# Side-chain swaps in an antibody Fv against an anti-sigma factor antagonist

The target is an anti-sigma factor antagonist from Pseudomonadota: MNALSIGQTRAGNVCIVTLTGRIDSTSASDVMAELTRLISSGEKSILVDLGAVLYLTSAAFRALLVATNEAERRAAKLALCNLAGHVRELFEMGGLLDVFAIHNSRDEALKQLAGPHA

The starting Fv, with heavy (H:) and light (L:) chains each numbered sequentially, is: VH: EVQLLESGGGLVQPGGSLRLSCAASGFTFSSYNMSWVRQAPGKGLEWVSSIRKDGSLTYYADSVKGRFTISRDNSKNTLYLQMNSLRAEDTAVYYCARHAKPRNSYSGPMDVWGQGTTVTVSS VL: QAVLTQPASLSASPGASASLTCTLRSGIDVDGKWIYWYQQKPGSPPQYLLRYFSDSKKQQGSGVPSRFSGSKDASANAGILLISGLQSEDEADYYCMIWNNYAYVFGGGTKLTVL

Co-folded model of the target and the binder:
């Protein structure tokens, strides 16, 4: 069983949150709490790297959506990157690529998060 | 203009087989995910099957899984549905539908529909 | 338990509004789903109307009048199609649809009568 691991690093003004393993109903609340905490603490650019995530529940999608909405409320940017395999299929067929700011790679995401306002 | 034209429907006995075809024109067929949706007489819509634009992924309703096979030939702009082990409850009008591309799109609403082809399964 | 439940019929007067509900089964959150809406008139294939995720994430079908709009009622776990300024041509069957558990699922449909 691949329990969720949450890592945090930084690239410039961007806080990078790396999620590893499975995000079930219990661990989804941990993800929500951590992302919300970062936004509330004043982080203005947050990147969630999903490249090592094996499985997402509906609770995990809700946690990411809540964090995205909180970032928008606080005039912060929140993006996702590195969706692959099964996880990307869930986002694709569910139409969720239209809901989140999603990038193919960390480098692409970091360029966009450092860019000017649209 | 953008068109989808189904063919291959007809009368068949239970346990029989049919192959439906959907000819696409007026758009780049290989760029779009496709679906089959059916409607029994006097009933609602029931999704049957979907196929990714490159043919790499297929999905089936539980009611047809193991009996129906969706496929596509992008060189012929044609979508297919092979229906085996047909049952009376498979009697319906079968629609071919194209999924729109959203902005970053792999999946979208079914924005173009054919007129349908009728399959009747009766002894 | 059906995945999506719609009332079988609804009647409303010309010029009034109709609110068509699409209730998701317990265990499936409406907040995490695009709700797709299709209209079907007798003898014709369905036509796409619109989809709704949130007020900032929604999309109107090509040529669909703005009097058709989508919303959600989270407390009822439901998607909603609102048709304002009802016209006789709005008399049709209306279907909701979602992607759930590797499948598209339609509701049973609502027959809207404009009297």
């Amino acid at each position: 069983m691949n329990a969720l691991s949450i890592g945090q690093t930084r690239a410039g003004n961007v806080c990078i949150v790396t999620l590893t393993g499975r995000i079930d109903s219990t661990s989804a609340s941990d993800v929500m709490a951590e992302l919300t905490r970062l936004i509330s603490s004043g982080e203005k650019s947050i990147l969630v790297d999903l490249g090592a995530v094996l499985y997402l529940t509906s609770a995990a999608f809700r946690a990411l959506l809540v964090a995205t909405n909180e970032a928008e409320r606080r005039a912060a940017k929140l993006a996702l990157c590195n969706l692959a395999g099964h996880v990307r299929e869930l986002f694709e067929m569910g139409g969720l690529l239209d809901v989140f700011a999603i990038h193919n790679s960390r480098d692409e995401a970091l360029k966009q998060l450092a860019g000017p306002h649209a | 203009e953008v068109q989808l034209l189904e063919s291959g429907g007809g009368l068949v006995q239970p346990g029989g087989s049919l192959r439906l075809s959907c000819a696409a024109s007026g758009f780049t067929f290989s760029s779009y995910n496709m679906s089959w949706v059916r409607q029994a007489p006097g009933k609602g819509l029931e999704w049957v099957s979907s196929i990714r634009k490159d043919g790499s992924l297929t999905y089936y309703a539980d009611s047809v899984k193991g009996r129906f096979t969706i496929s596509r030939d992008n060189s012929k702009n044609t979508l297919y549905l092979q229906m085996n082990s047909l049952r009376a409850e498979d009697t319906a009008v079968y629609y071919c539908a194209r999924h729109a591309k959203p902005r970053n799109s792999y999946s979208g609403p079914m924005d173009v529909w054919g007129q349908g082809t009728t399959v009747t399964v009766s002894s | 338990q059906a995945v999506l439940t719609q009332p079988a019929s609804l009647s409303a007067s010309p010029g009034a509004s109709a609110s068509l509900t699409c209730t998701l089964r317990s265990g499936i959150d409406v907040d995490g789903k695009w709700i797709y809406w299709y209209q079907q008139k007798p003898g014709s294939p369905p036509q796409y109307l619109l989809r709704y995720f949130s007020d900032s994430k929604k999309q109107q079908g090509s040529g669909v009048p703005s009097r058709f709009s989508g919303s959600k009622d989270a407390s009822a776990n439901a998607g909603i199609l609102l048709i304002s300024g009802l016209q006789s041509e709005d008399e049709a069957d209306y279907y909701c649809m979602i992607w759930n558990n590797y499948a598209y699922v339609f509701g049973g449909g609502t027959k809207l009568t404009v009297l």

All structures and binding effects described here are computed predictions, not measurements.

## 1. H:S107P

H:Ser107, in CDR-H3, rests against target Met93. Taken on its own, H:S107P appears to disfavor predicted binding, so the starting design remains the template, the best design so far. The variant cannot be placed reliably on the target, leaving no contacts to explain the loss. Proline may restrict the loop's backbone unfavorably.

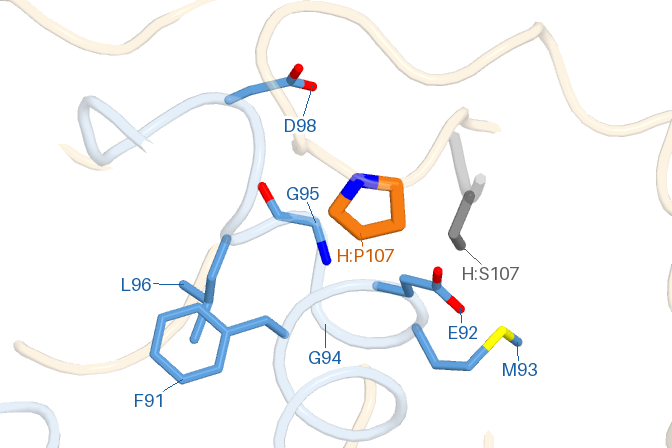
H:S107P laid onto the template's pose near target Glu92, Met93 and Gly94, with the old side chain gray, the new one orange and target residues blue. Here and below, any dashes link polar atoms that lie close in one sampled model; the discussion ignores those that don't recur across predictions.

## 2. H:Y106K

The adjacent H:Tyr106 lies against target Glu92. Under H:Y106K, the interface is predicted to become neither stronger nor weaker, and the template stands. The pose shifts, and the lysine meets target Leu97. L:Trp34 trades target Gly95 for a hydrogen bond to Asp98, L:Ser56 and L:Lys57 engage target Glu72, and H:Tyr59 leaves target Met93. These gains and losses may cancel.

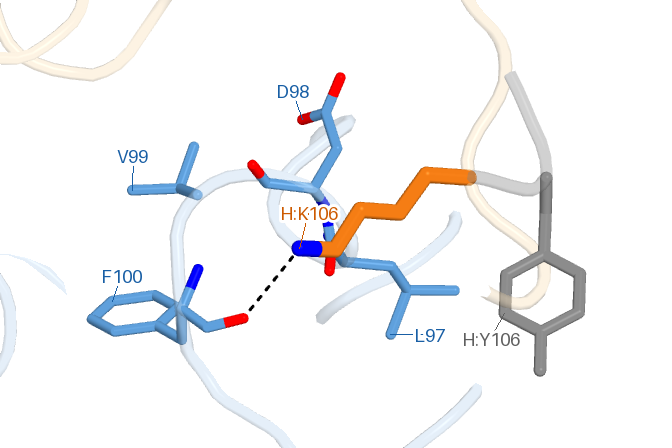
H:Y106K near target Leu97 and Asp98, with the old binder laid onto the new pose.

## 3. L:G32L

L:Gly32, in CDR-L1, only grazes target Leu96. In this binder, L:G32L greatly boosts predicted binding, and the variant becomes the template. The leucine nestles against target Ser58, Phe61 and Arg62, probably burying helical surface that glycine, with no side chain, leaves uncovered. Contacts at L:Trp34, L:Ser56, L:Lys57 and H:Tyr59 change just as in trial 2. That rearrangement brings no net benefit there, which suggests that the leucine's own packing supplies most of the gain.

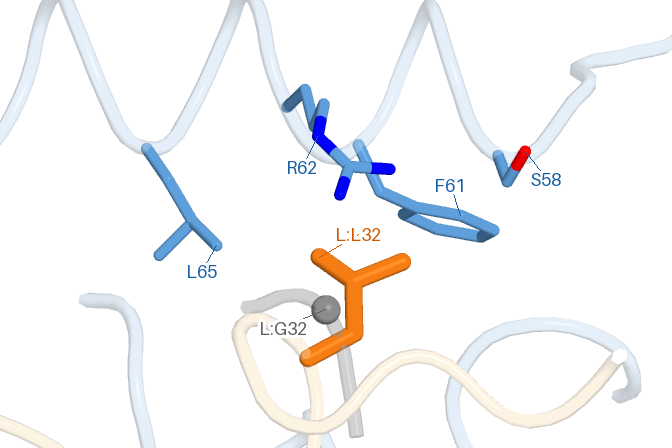
L:G32L with target Ser58, Phe61, Arg62 and Leu65.

## 4. L:Y102G

In the template, L:Tyr102 of CDR-L3 sits against target Glu92 and Met93. Next to the template, the L:Y102G variant is predicted to bind about equally well, and it is not retained. Glycine keeps only marginal contact with target Met93, so the ring appears to contribute little on balance, despite lying in the interface.

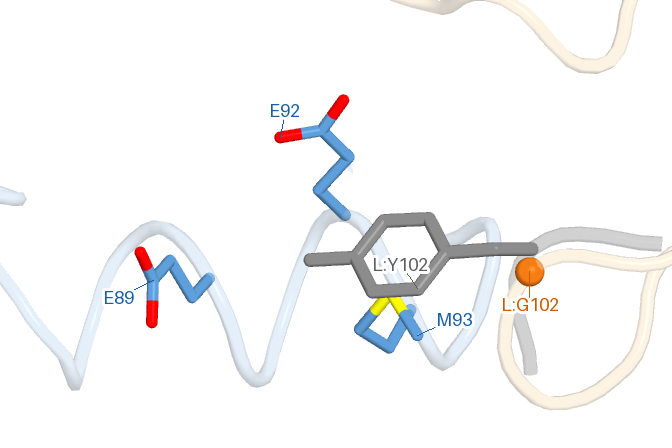
L:Y102G with target Glu89, Glu92 and Met93.

## 5. L:D31K

L:Asp31, in CDR-L1, forms a salt bridge with target Arg62. Taken on its own, L:D31K appears to disfavor binding in the model and is set aside. The lysine loses the bridge and merely brushes target Leu65. H:Tyr59 and H:Ser107 gain contacts around target Glu89 and Met93, while L:Trp34 releases target Asp98 and L:Ser56 releases target Glu72. The likeliest cause is the charge reversal, which replaces attraction to the arginine with possible repulsion.

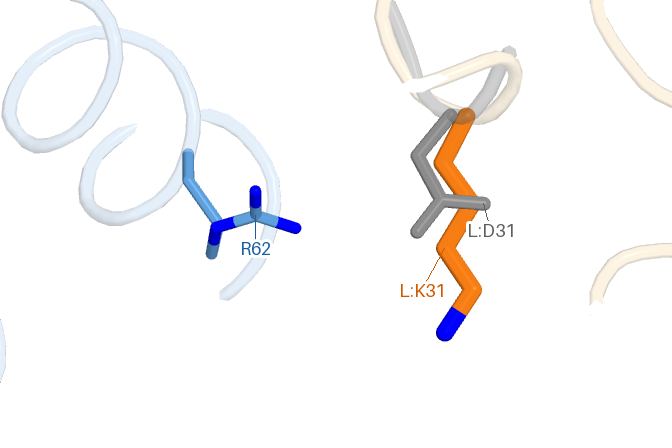
L:D31K with target Arg62.

## 6. H:N104F

H:Asn104, in CDR-H3, hydrogen-bonds to the backbone of target Leu97 and lies against both Leu97 and Asp98. Under H:N104F, the modelled interface is about as strong as before, and the template is unchanged. Phenylalanine keeps only the packing with target Leu97. Its nonpolar surface may compensate for the missing hydrogen bond.

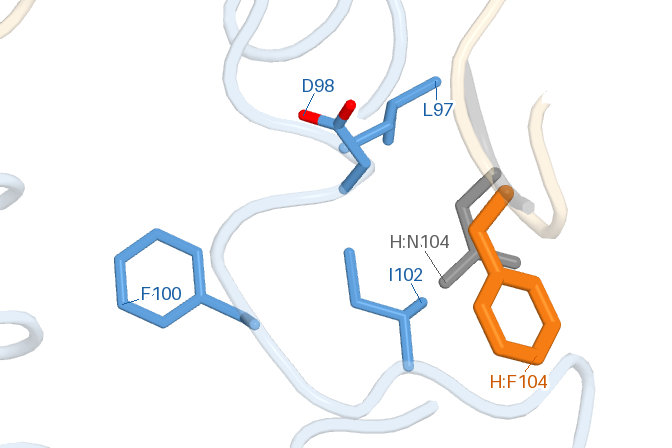
H:N104F with target Leu97, Asp98, Phe100 and Ile102.

## 7. L:N101W

L:Asn101, in CDR-L3, shares a backbone-to-backbone hydrogen bond with target Met93. In this binder, L:N101W reduces predicted binding and is dropped. The bond disappears, and tryptophan makes only glancing contact with target Leu90. Although a backbone bond does not use the side chain, a bulky ring could displace the loop enough to break it.

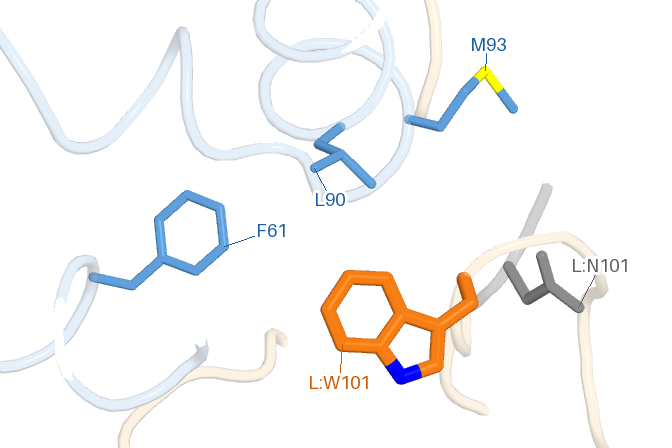
L:N101W with target Phe61, Leu90 and Met93.

## 8. L:W34F

L:Trp34, in CDR-L1, hydrogen-bonds to target Asp98 and leans on both Asp98 and Val99. The L:W34F variant is expected to bind about as well as the template, which stays in place. Phenylalanine, lacking a hydrogen-bond donor, retains only target Val99, and the framework residue L:Arg51 loses its salt bridge to target Asp98. Backbone hydrogen bonds from H:Arg103, H:Asn104 and H:Ser105 now reach that aspartate, plausibly making up the difference.

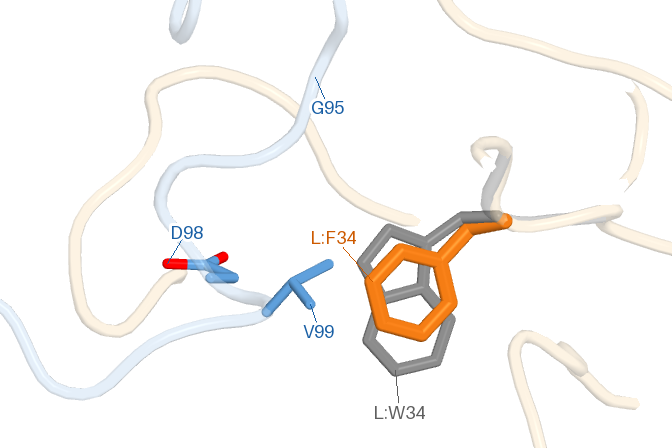
L:W34F with target Gly95, Asp98 and Val99.

## 9. L:F53M

L:Phe53, in CDR-L2, covers a hydrophobic patch formed by target Leu65, Leu96 and Val99. Taken on its own, L:F53M appears binding-neutral in the prediction and is not carried forward. Methionine only skims target Leu96 and Val99, and L:Ser56 loses its hydrogen bond to target Glu72. New contacts may offset this: H:Arg103 meets target Asp98, and H:Asn104 reaches target Arg88 and Ile102.

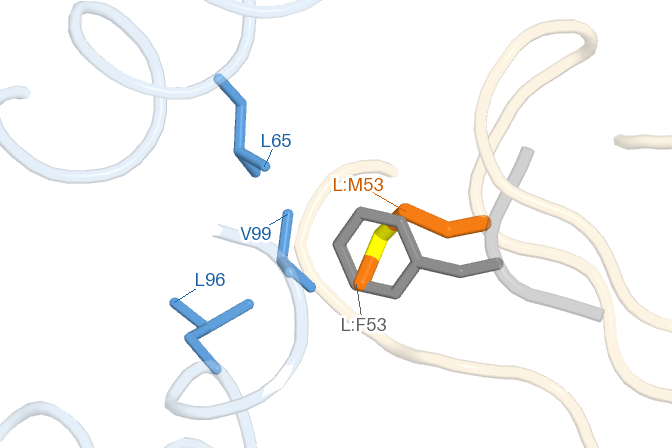
L:F53M with target Leu65, Leu96 and Val99.

## 10. H:N104L

This swap places leucine at H:Asn104, which touches target Leu97 and Asp98 and bonds to the backbone of the former. Under H:N104L, the interface is predicted to be neither stronger nor weaker, so the template keeps asparagine. Like phenylalanine, leucine contacts only target Leu97. The hydrogen bond thus seems dispensable, at least when a nonpolar side chain takes over.

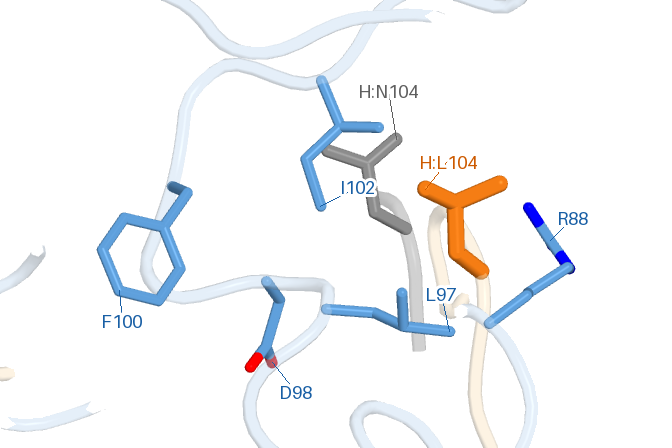
H:N104L with target Arg88, Leu97 and Asp98.

## 11. L:W34Y

Here tyrosine replaces L:Trp34, the ring that contacts target Asp98 and Val99. In this binder, L:W34Y does not appreciably alter computed binding and is not adopted. Despite its hydroxyl, tyrosine keeps only the contact with target Val99. L:Arg51 again loses its bridge to target Asp98, while H:Asn104 gains a backbone hydrogen bond to it, suggesting that this aspartate accepts alternative partners.

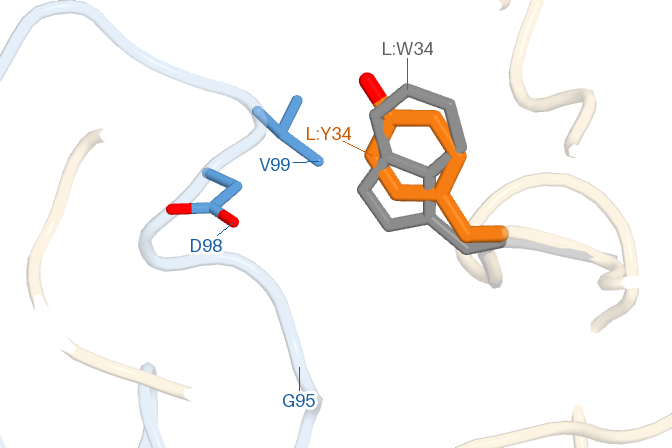
L:W34Y with target Gly95, Asp98 and Val99.

## 12. L:Y102L

Leucine now replaces L:Tyr102, whose ring adjoins target Glu92 and Met93. Next to the template, the L:Y102L variant binds about equally well in the model, and tyrosine stays. Leucine holds on to target Met93 but not Glu92. Together with the glycine result, this implies that side-chain size matters little here.

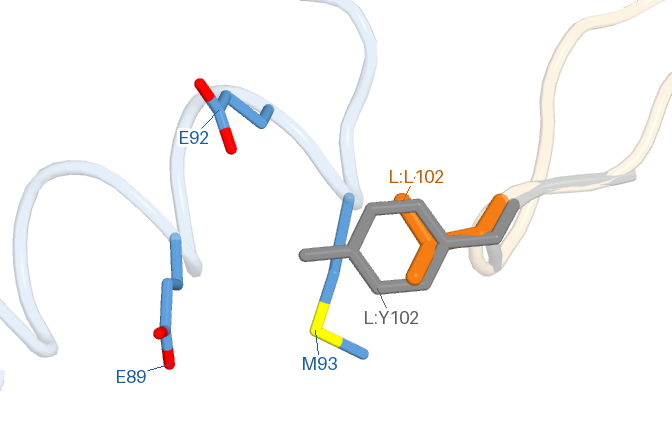
L:Y102L with target Glu89, Glu92 and Met93.

## 13. H:P102R

H:Pro102, in CDR-H3, scarcely reaches target Asp98. Taken on its own, H:P102R appears to favor predicted binding, and it joins L:G32L in the template. Arginine forms a salt bridge with target Asp98. Its length and positive charge probably account for the gain, turning a marginal contact into a charge pair.

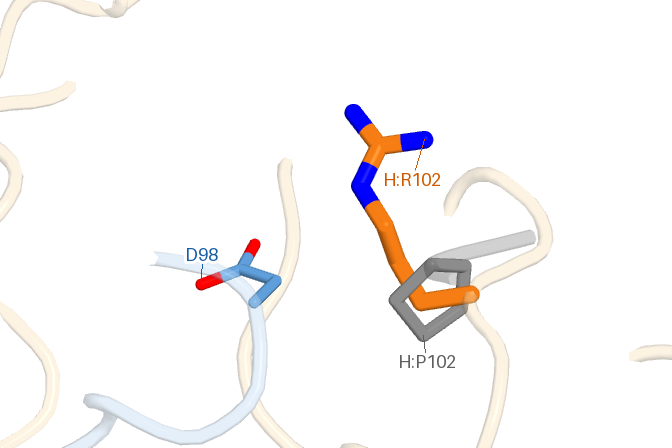
H:P102R with target Asp98.

## 14. L:Y102F

This swap removes just the hydroxyl from L:Tyr102, which still lies against target Glu92 and Met93. Under L:Y102F, the interface is expected to keep about the same strength, and the template stands. Phenylalanine preserves those contacts and also touches target Glu89. The hydroxyl, like the ring, seems to offer little net benefit.

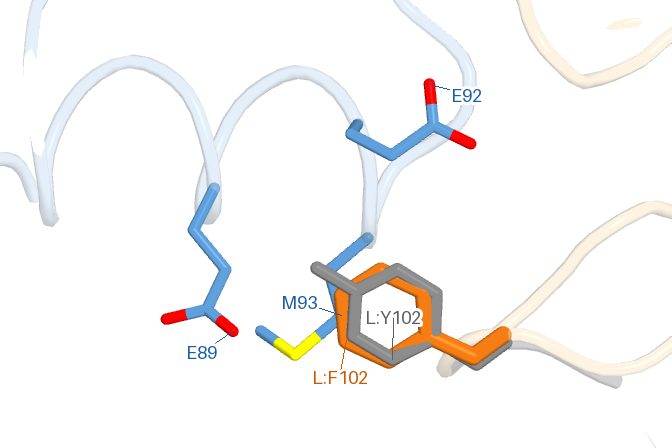
L:Y102F with target Glu89, Glu92 and Met93.

## 15. H:L57R

H:Leu57, in CDR-H2, touches target Glu89 in the starting design but has no stable target contact in the template. In this binder, H:L57R boosts predicted binding and is carried forward. Arginine forms salt bridges with target Glu89 and Glu92, and H:Arg52 regains the bridge to Glu92 seen in the starting design. A long, positively charged side chain likely suits this acidic helix face better than leucine does.

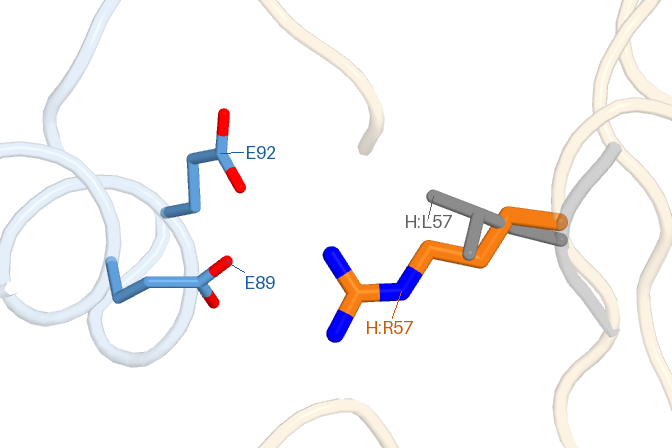
H:L57R with target Glu89 and Glu92.

## The best design and the target's preferences

The best design overall is L:G32L+H:P102R+H:L57R. Its interface is modelled with confidence, and it is predicted to bind far better than the starting Fv.

Its sequence is: VH: EVQLLESGGGLVQPGGSLRLSCAASGFTFSSYNMSWVRQAPGKGLEWVSSIRKDGSRTYYADSVKGRFTISRDNSKNTLYLQMNSLRAEDTAVYYCARHAKRRNSYSGPMDVWGQGTTVTVSS VL: QAVLTQPASLSASPGASASLTCTLRSGIDVDLKWIYWYQQKPGSPPQYLLRYFSDSKKQQGSGVPSRFSGSKDASANAGILLISGLQSEDEADYYCMIWNNYAYVFGGGTKLTVL

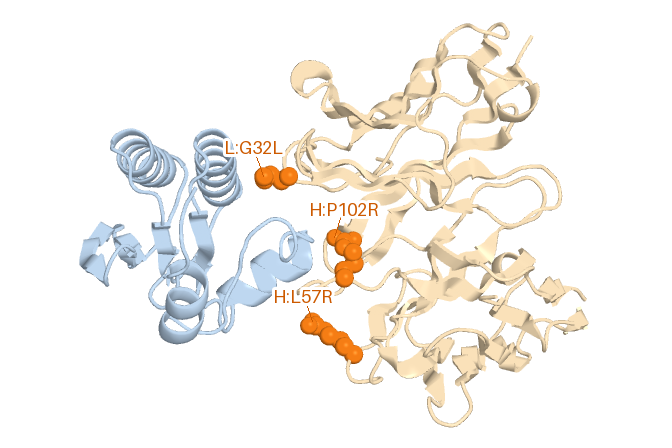
The whole complex, with the target pale blue, the binder pale orange and the side chains of L:G32L+H:P102R+H:L57R as orange spheres.

The predictions favor a binder that combines hydrophobic packing with complementary charge. The largest gain comes from a nonpolar side chain, L:Leu32, against target Ser58 and Phe61. The target's acidic sites favor long, basic partners: H:Arg57, supported by H:Arg52, at the Glu89 and Glu92 patch, and H:Arg102, alongside L:Arg51, at Asp98. Target Arg62 instead favors an acidic partner, L:Asp31, accompanied by L:Asp29. L:Ser56 and L:Lys57 engage target Glu72, although their importance, like that of H:Arg52, L:Arg51 and L:Asp29, is inferred from contacts alone.

Other positions are more permissive. Smaller aromatics can replace L:Trp34, and methionine L:Phe53, perhaps because other contacts adjust. The swaps tried at H:Asn104, H:Tyr106 and L:Tyr102 also leave predicted binding about the same. The predictions argue against a positive charge in place of L:Asp31, proline in place of H:Ser107, and a bulky ring in place of L:Asn101, whose backbone pairs with target Met93.